Client: My target is a jacalin-type lectin domain-containing protein from leotiomyceta: MVKKGTAVGGNGGGPFELSHGNTPVEQVDVWYGSGSGAPVEKYTVLKGIRVRWAGGDLSRPAGSCPQGEQERILHTSFDFDRNGNDPLDWMDIYGSASRADSLRLVTRREKDYFEAGGIGGTKTAQHGEGRKLCGFYGRAGDDIDQLGAIFSD

The starting binder is this nanobody: EVQLVESGGRLVRTGGSLRLSCAASGFTRSPVAMGWFRQAPGKEREVVAAINRRGESTWHADSVKGRFTISRDNAKNTVYLQMNSLKPEDTAVYYCAAEVNGRSPRFSYDYWGQGTQVTVSS

This is the structural model for those sequences.
């Protein structure tokens, strides 16, 4: 069944959910940079997220996902194994009561590692209980104001 | 025995370029991530850039974006930091570091090199 990790961040922005049934995520794109507006502008935060699911379908973007080079927004991505043989082992989201700052993940077999976002905030582990990563949910505007993971069988 | 050996640090002028290399050996399994960190006198060590095992995912600090680029050559077990448009505030000892399994605290990597000095003159 579906399980949502505990969301990190605050009430800013509007709700979003990036899911495609029980289809696992095969690529995560993350944008990060200086937060929008005081007081978050002094932090490096998550600004945008987009996923591609197994089979190739792309999500809509959440937050700011500029297609070209932006002066203050960095983009990075992570590809899971195309055959589904090396799913997520664990994921942590860092943030505060008002910010989602970064995420960190490792895969189960090869221990491939990915980190995106700023260095601030405190950790909240995303507990999938053996399920596969299938999406993300939260709230977004110019930034990702709140982020949690979605897991499914 | 695990070893990380940095090379390439030297004195350069403002606006100059420099490439650091980190040769890795002795790992029984390739680290999940490697990175460059720096420490200026009187300052805390800070992460500069990181790269995953496959070399496809990179992370760069805001202070170096557009100027520094991390890369790796897995055939040589070597990680590089290309530093362009150098500024006096880039002056620091640069350390190569490796994270074995991803379970250490964020950017508190498991293995560290001895460091290489980079000095950027005005």
């Amino acid at each position: 069944m579906v399980k949502k990790g505990t969301a990190v961040g605050g009430n800013g922005g509007g709700p979003f959910e990036l899911s495609h049934g029980n289809t696992p995520v095969e690529q995560v794109d993350v944008w990060y940079g200086s937060g929008s507006g005081a007081p978050v502008e002094k932090y490096t935060v998550l600004k945008g997220i987009r996923v591609r699911w197994a089979g190739g379908d792309l999500s809509r973007p959440a937050g700011s996902c500029p297609q070209g080079e932006q002066e203050r927004i960095l983009h990075t991505s992570f590809d899971f194994d195309r055959n589904g043989n090396d799913p997520l082992d664990w994921m942590d989201i860092y943030g505060s009561a008002s910010r989602a700052d970064s995420l960190r993940l490792v895969t189960r077999r090869e221990k491939d590692y990915f980190e995106a976002g700023g260095i601030g905030g405190t950790k909240t582990a995303q507990h999938g209980e053996g399920r596969k990563l299938c999406g993300f949910y939260g709230r977004a505007g110019d930034d990702i104001d709140q982020l949690g993971a979605i897991f499914s069988d | 025995e695990v070893q990380l050996v940095e090379s390439g640090g030297r004195l350069v002028r403002t606006g100059g370029s420099l490439r650091l290399s980190c040769a890795a050996s002795g790992f029984t399994r390739s680290p999940v991530a490697m990175g460059w960190f720096r420490q200026a006198p009187g300052k805390e060590r800070e992460v500069v850039a990181a790269i995953n095992r496959r070399g496809e995912s990179t992370w760069h600090a805001d202070s170096v974006k557009g100027r520094f680029t991390i890369s790796r050559d897995n055939a040589k077990n070597t990680v590089y930091l290309q530093m362009n448009s150098l500024k006096p505030e880039d002056t620091a000892v640069y350390y190569c570091a490796a994270e074995v399994n991803g379970r250490s605290p964020r950017f508190s990597y498991d293995y560290w090199g001895q460091g290489t000095q980079v000095t950027v003159s005005s």

How does it sit?

Consultant: Every structure and binding effect here is computed rather than measured. Numbering is sequential along each chain.

The nanobody lies mostly against the target's strands. In its CDR2, Arg53 and Arg54 form salt bridges with target Asp112, while Trp59 rests on target Tyr32, Glu115, Ala116 and Ile119. CDR1 covers target Tyr113, and CDR3 reaches target Arg104, Glu115 and Ile119.

Client: The first step is R53K/T58N. Binder Arg53 pairs with target Glu110 and Asp112, and Thr58 makes a backbone hydrogen bond to target Thr76. Does the binder become less sticky?

Consultant: Yes, it is predicted to be far less sticky, so the start remains the running best. No reliable pose emerges, and neither change can be blamed alone.

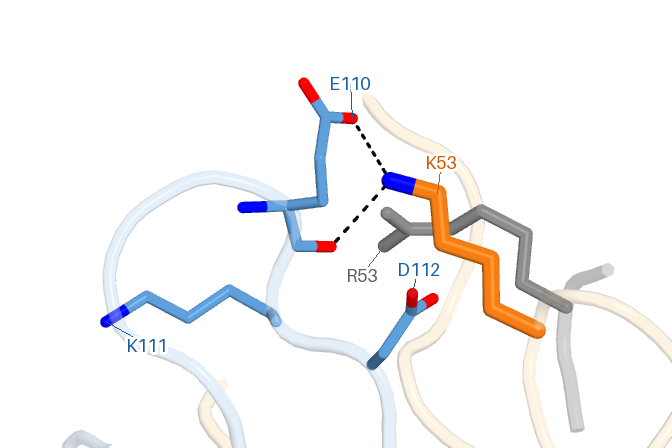
R53K near target Glu110, Lys111 and Asp112, with the old side chain gray, the new one orange and target residues blue. Throughout, dashed lines are the polar contacts of just the one model drawn; the text counts only contacts that most of the models share.

Client: Binder Gly102 bonds through its backbone to target Arg104. Is G102P predicted to be the better binder?

Consultant: Yes, predicted better, and it becomes the running best. Proline keeps that bond and nestles against target Trp90, Val106 and Tyr113, probably filling a hydrophobic patch while stiffening the loop. Binder Glu99 also gains a salt bridge to target Arg104.

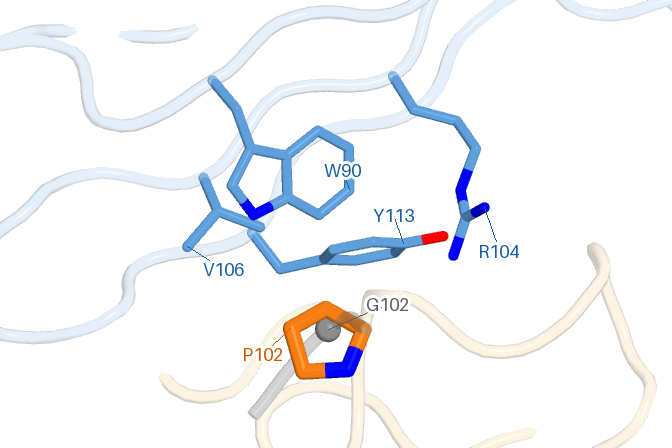
G102P among target Trp90, Arg104, Val106 and Tyr113.

Client: Binder Arg53 bonds to the backbone of target Glu110 and pairs with Asp112. Should I expect R53N to leave binding intact, or change it?

Consultant: Expect a large change for the worse, with no dependable pose, so arginine stays. Asparagine presumably lacks the reach and charge for this acidic patch.

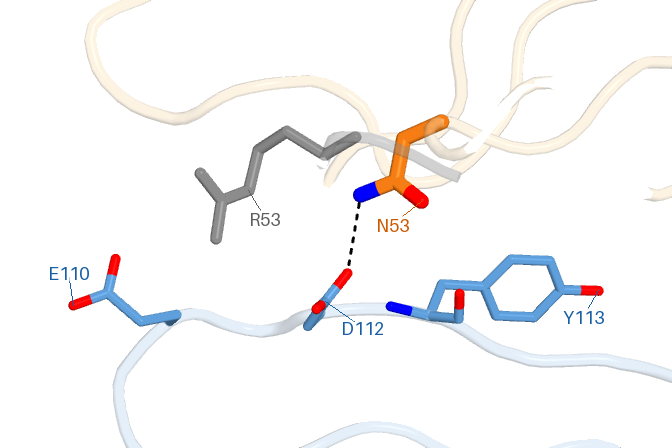
R53N beside target Glu110, Asp112 and Tyr113.

Client: Binder Arg54 pairs with target Asp112, and the backbone of binder Ser104 bonds to target Arg104. Is R54Y/S104G less sticky?

Consultant: Yes, far less in the prediction, and both changes are dropped. The pose is uncertain. A lost salt bridge or a floppier CDR3 could each contribute.

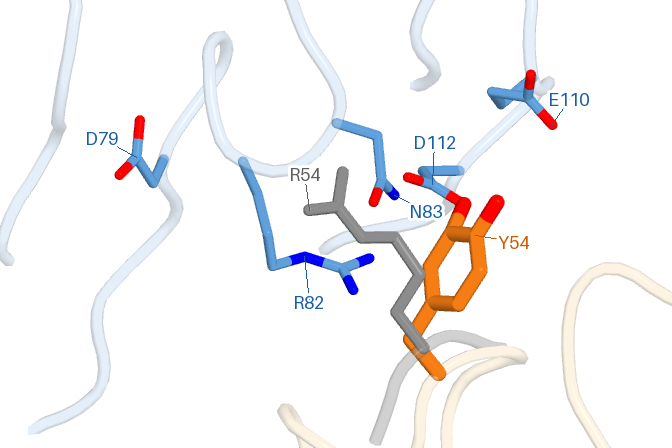
R54Y with target Asp79, Arg82, Asn83, Glu110 and Asp112.

Client: Binder Arg106 pairs with target Glu115, bonds to Ser102 and Gly118, and lies against Tyr94, Arg104 and Ile119. Is R106Y predicted to bind better?

Consultant: No, predicted far worse, so it is set aside. The nanobody sits differently, with the tyrosine on target Trp90. A rigid ring may not fit where the flexible arginine lies.

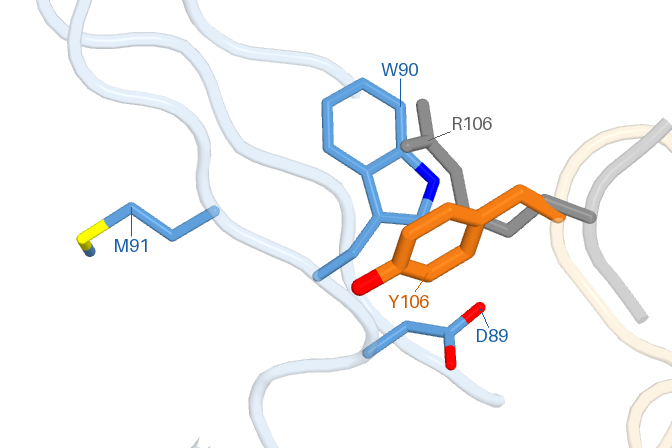
R106Y near target Asp89, Trp90 and Met91, with the old binder laid onto the new pose.

Client: Binder Glu99 has that salt bridge to target Arg104. Should I expect E99K to leave binding intact?

Consultant: Expect a large change for the better. It joins G102P in the running best. Lys99 leans on target Tyr113, and binder Arg54 gains contact with target Phe78. That packing may help, but a salt bridge gives way to neighbouring positive charges, so the contacts do not fully explain the gain.

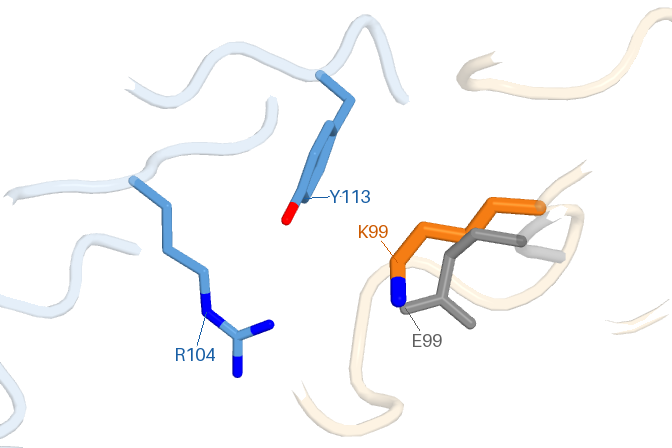
E99K beside target Arg104 and Tyr113.

Client: Binder Ser57 bonds to the backbone of target Ser77 and touches Phe114. With S57E, does the binder lose stickiness?

Consultant: Yes, it is modelled as less sticky, and serine stays. Glutamate lies against target Phe78 and Phe114, and binder Asp62 gains a bond to target Ser34. Placing a charge against aromatic rings may cost more than these contacts return.

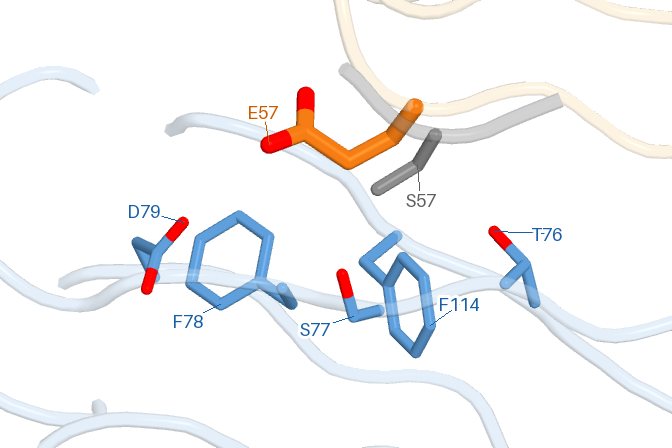
S57E with target Thr76, Ser77, Phe78, Asp79 and Phe114.

Client: Binder Ser104 has its backbone bond to target Arg104. Is S104I the better binder?

Consultant: No, predicted comparable, so the running best stands. Some CDR2 contacts rearrange, but isoleucine keeps the backbone bond, which suggests this side chain matters little.

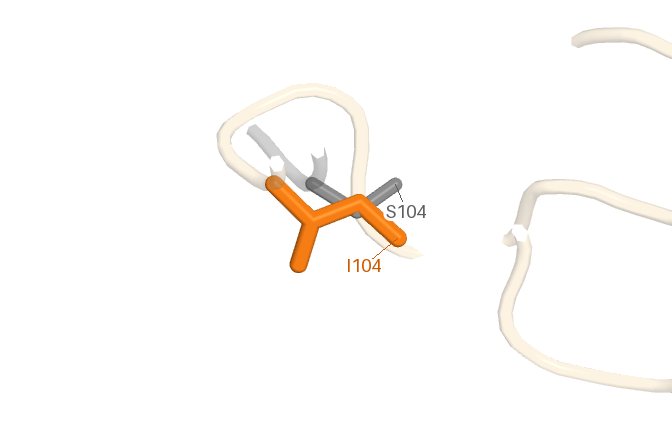
S104I, with no target residue close enough to draw.

Client: Would R53T leave binding intact, given binder Arg53's hold on target Glu110 and Asp112?

Consultant: No, predicted binding becomes far worse, and the change is dropped. Threonine finds no stable contact, probably being too short to span the gap.

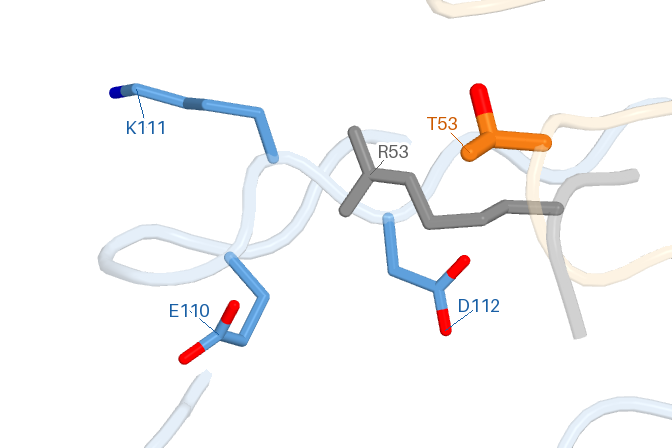
R53T near target Glu110, Lys111 and Asp112.

Client: Binder Val32 rests on target Tyr113. Does V32P make the binder less sticky?

Consultant: Yes, far less by prediction, with no trustworthy pose, so valine stays. Proline restricts the backbone and removes an amide hydrogen, which may distort CDR1.

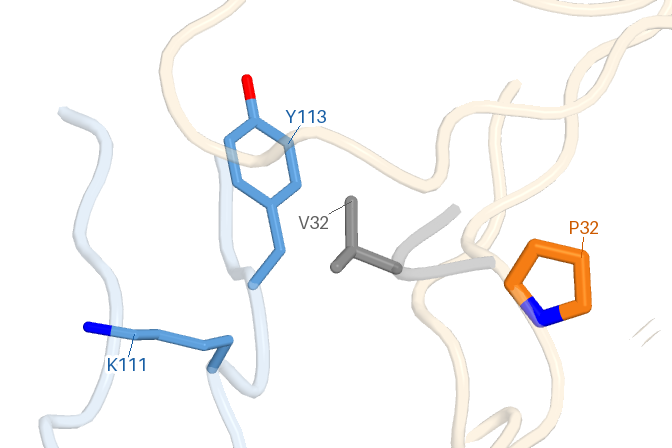
V32P laid onto the earlier design's pose, near target Lys111 and Tyr113.

Client: Back to binder Ser57, against target Ser77 and Phe114. Is S57V predicted to be better?

Consultant: No, predicted far worse, and it is not kept. Valine only grazes target Thr76. Binder Thr58 switches to target Tyr32 and Glu115, and binder Trp59 loses its bond to target Gly117. Branching next to the backbone seems to displace this stretch.

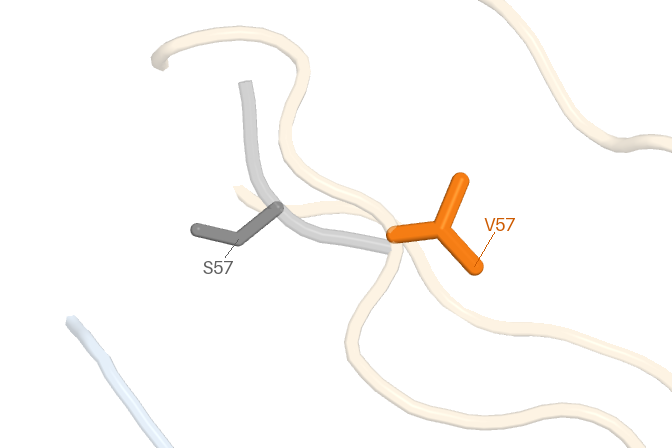
S57V, with the old binder laid onto the new pose and no target residue near enough to draw.

Client: Binder Arg54 and Arg106 form salt bridges to target Asp112 and Glu115, respectively. Should I expect R54Y/R106N to alter binding?

Consultant: Yes, expect it to be far worse, so both arginines stay. No convincing pose appears. Removing two partners for target acids is a plausible cause, though their shares cannot be separated.

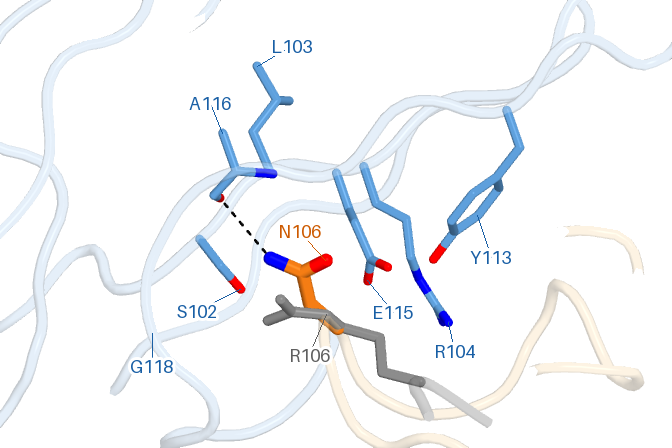
R106N with target residues including Ser102, Arg104, Glu115 and Gly118.

Client: What about S57T, where the binder's serine meets target Ser77 and Phe114? Is it less sticky?

Consultant: Yes, computed to be far less sticky, so serine remains. Like valine, threonine just brushes target Thr76, and binder Thr58 and Trp59 lose their original hydrogen bonds. Keeping a hydroxyl is no rescue, which points again to branching.

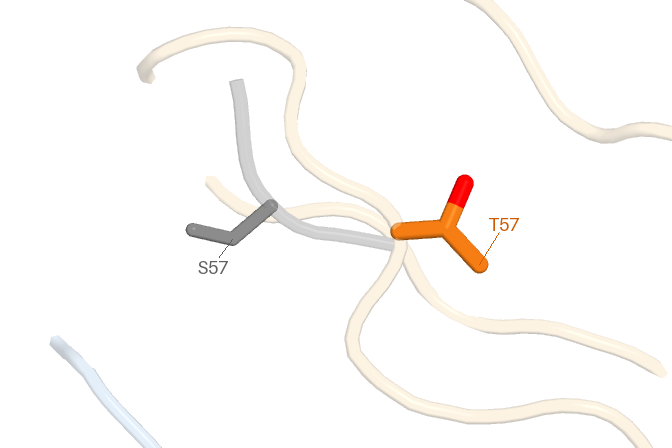
S57T, with the old binder laid onto the new pose and no target residue within drawing range.

Client: Binder Arg106 contacts target Tyr94, Ser102, Arg104, Glu115 and Gly118, while binder Phe107 covers target Glu115 and Ile119. Is R106S/F107W the better binder?

Consultant: No, predicted comparable, and it is not carried forward. Serine hydrogen-bonds to target Tyr94 and Glu115, and tryptophan covers the same residues as phenylalanine. The salt bridge therefore looks replaceable, at least with tryptophan alongside.

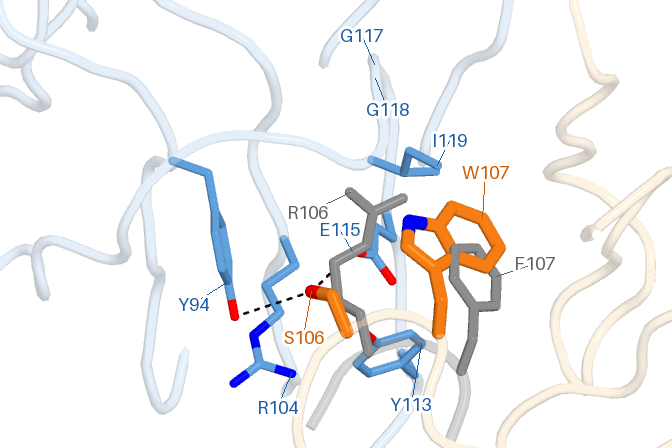
R106S/F107W with target residues including Tyr94, Arg104, Glu115 and Ile119.

Client: Binder Arg103 lies on target Trp90. Should I expect R103Q to leave binding intact, or change it?

Consultant: Expect it to stay about intact, with the running best unchanged. Glutamine lies on the same ring, so the charge appears dispensable.

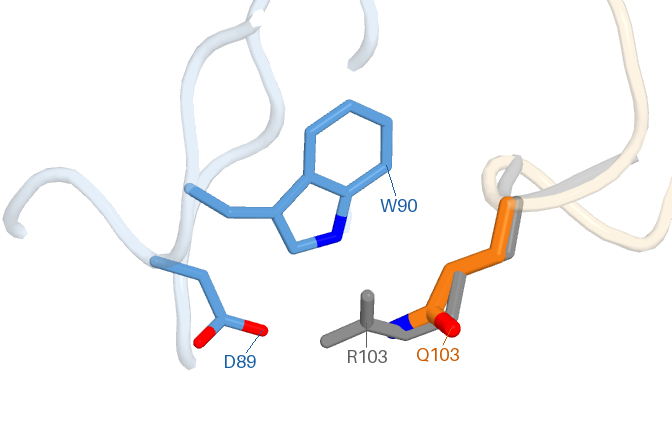
R103Q beside target Asp89 and Trp90.

Client: Binder Glu56 sits near the like charge of target Asp79, and binder Thr58 bonds through its backbone to target Thr76. Is E56T/T58I less sticky?

Consultant: No, it is predicted to be stickier and becomes the running best. Thr56 takes over the backbone bond to target Thr76 and touches Phe114, while Ile58 only skims target Tyr32. Binder Ser57 moves to target Glu115, and binder Asn52 settles against target Tyr113. Relief of repulsion may help, but neither change can be credited alone.

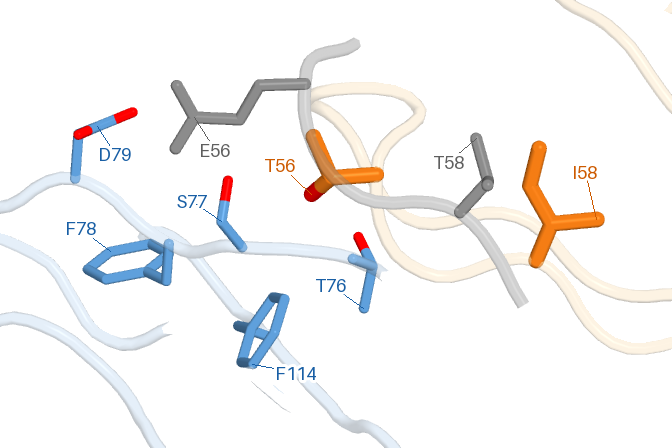
E56T/T58I with target Thr76, Ser77, Phe78, Asp79 and Phe114.

Client: Binder Arg53 still holds target Glu110 and Asp112, and binder Pro102 sits on target Trp90, Val106 and Tyr113. Is R53Y/P102M predicted to be better?

Consultant: No, predicted far worse, and neither is kept. Tyrosine makes no lasting contact, and methionine touches target Val106 and Lys111 but neither aromatic ring. Losing arginine is probably damaging enough, though methionine may add to it.

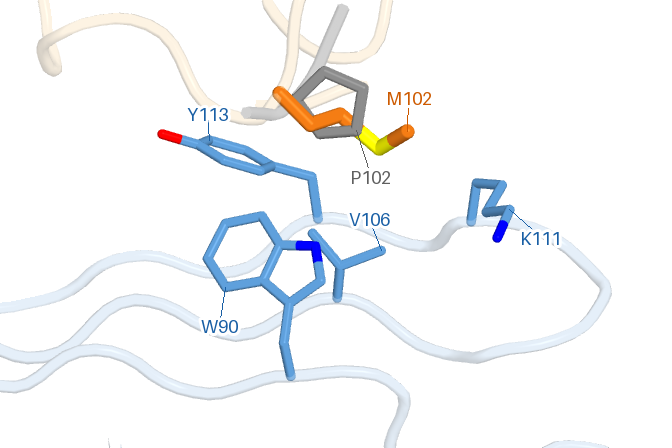
P102M among target Trp90, Val106, Lys111 and Tyr113.

Client: And R53H, at that same contact with target Glu110 and Asp112? Should I expect binding to hold or change?

Consultant: Expect a large change for the worse, so the running best stands. Histidine has no stable partner, the pose shifts, and binder Arg29 loses its bonds to the backbone of target Arg109 and Glu110. A shorter, mostly neutral ring apparently cannot stand in for arginine.

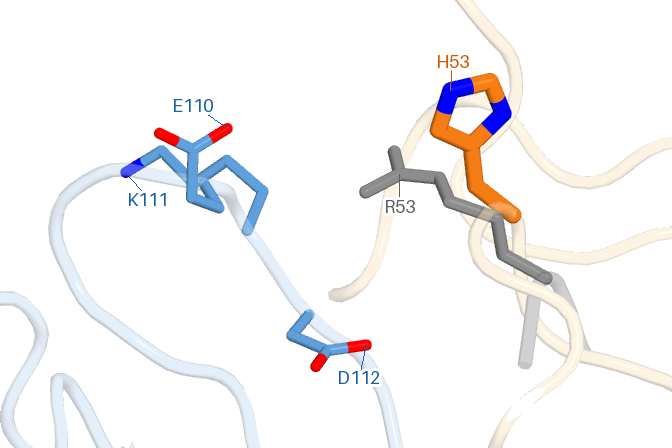
R53H near target Glu110, Lys111 and Asp112.

Client: Which design ranks highest overall?

Consultant: The one carrying E56T/T58I/E99K/G102P, predicted to bind far better than the start, with a confidently modelled interface: EVQLVESGGRLVRTGGSLRLSCAASGFTRSPVAMGWFRQAPGKEREVVAAINRRGTSIWHADSVKGRFTISRDNAKNTVYLQMNSLKPEDTAVYYCAAKVNPRSPRFSYDYWGQGTQVTVSS

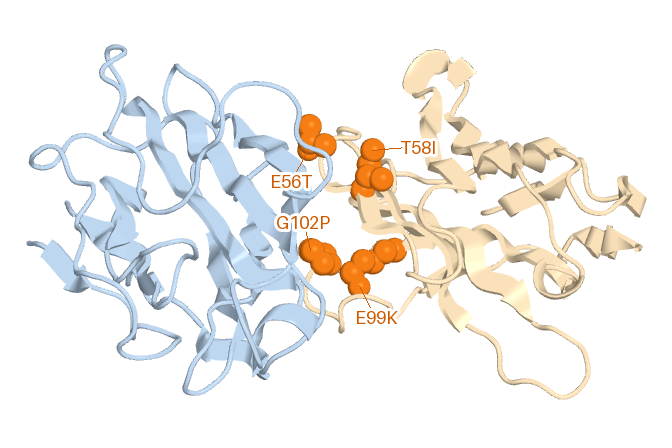
The whole final complex, with the target pale blue, the binder pale orange and side chains that differ from the start as orange spheres.

Client: So what does this target want from a binder?

Consultant: The predictions favor a long, positive side chain at binder position 53, facing target Glu110 and Asp112. Every variant lacking that arginine fares far worse, including one with lysine and a second change. Binder Arg54 serves the same patch, though it is only replaced in paired changes.

They also favor hydrophobic cover, with binder Pro102 on target Trp90, Val106 and Tyr113, binder Val32 on target Tyr113, and binder Trp59 and an aromatic residue at 107 on target Ile119. On the binder, lysine is strongly preferred to glutamate at 99, Thr56 and Ile58 help as a pair, and 57 suits a small serine. Positions 103 and 104 show some tolerance, and 106 accepts arginine or, beside Trp107, serine.

For predicted binding, avoid shortening or neutralizing binder Arg53, placing valine, threonine or glutamate at 57, proline at 32, or tyrosine at 106.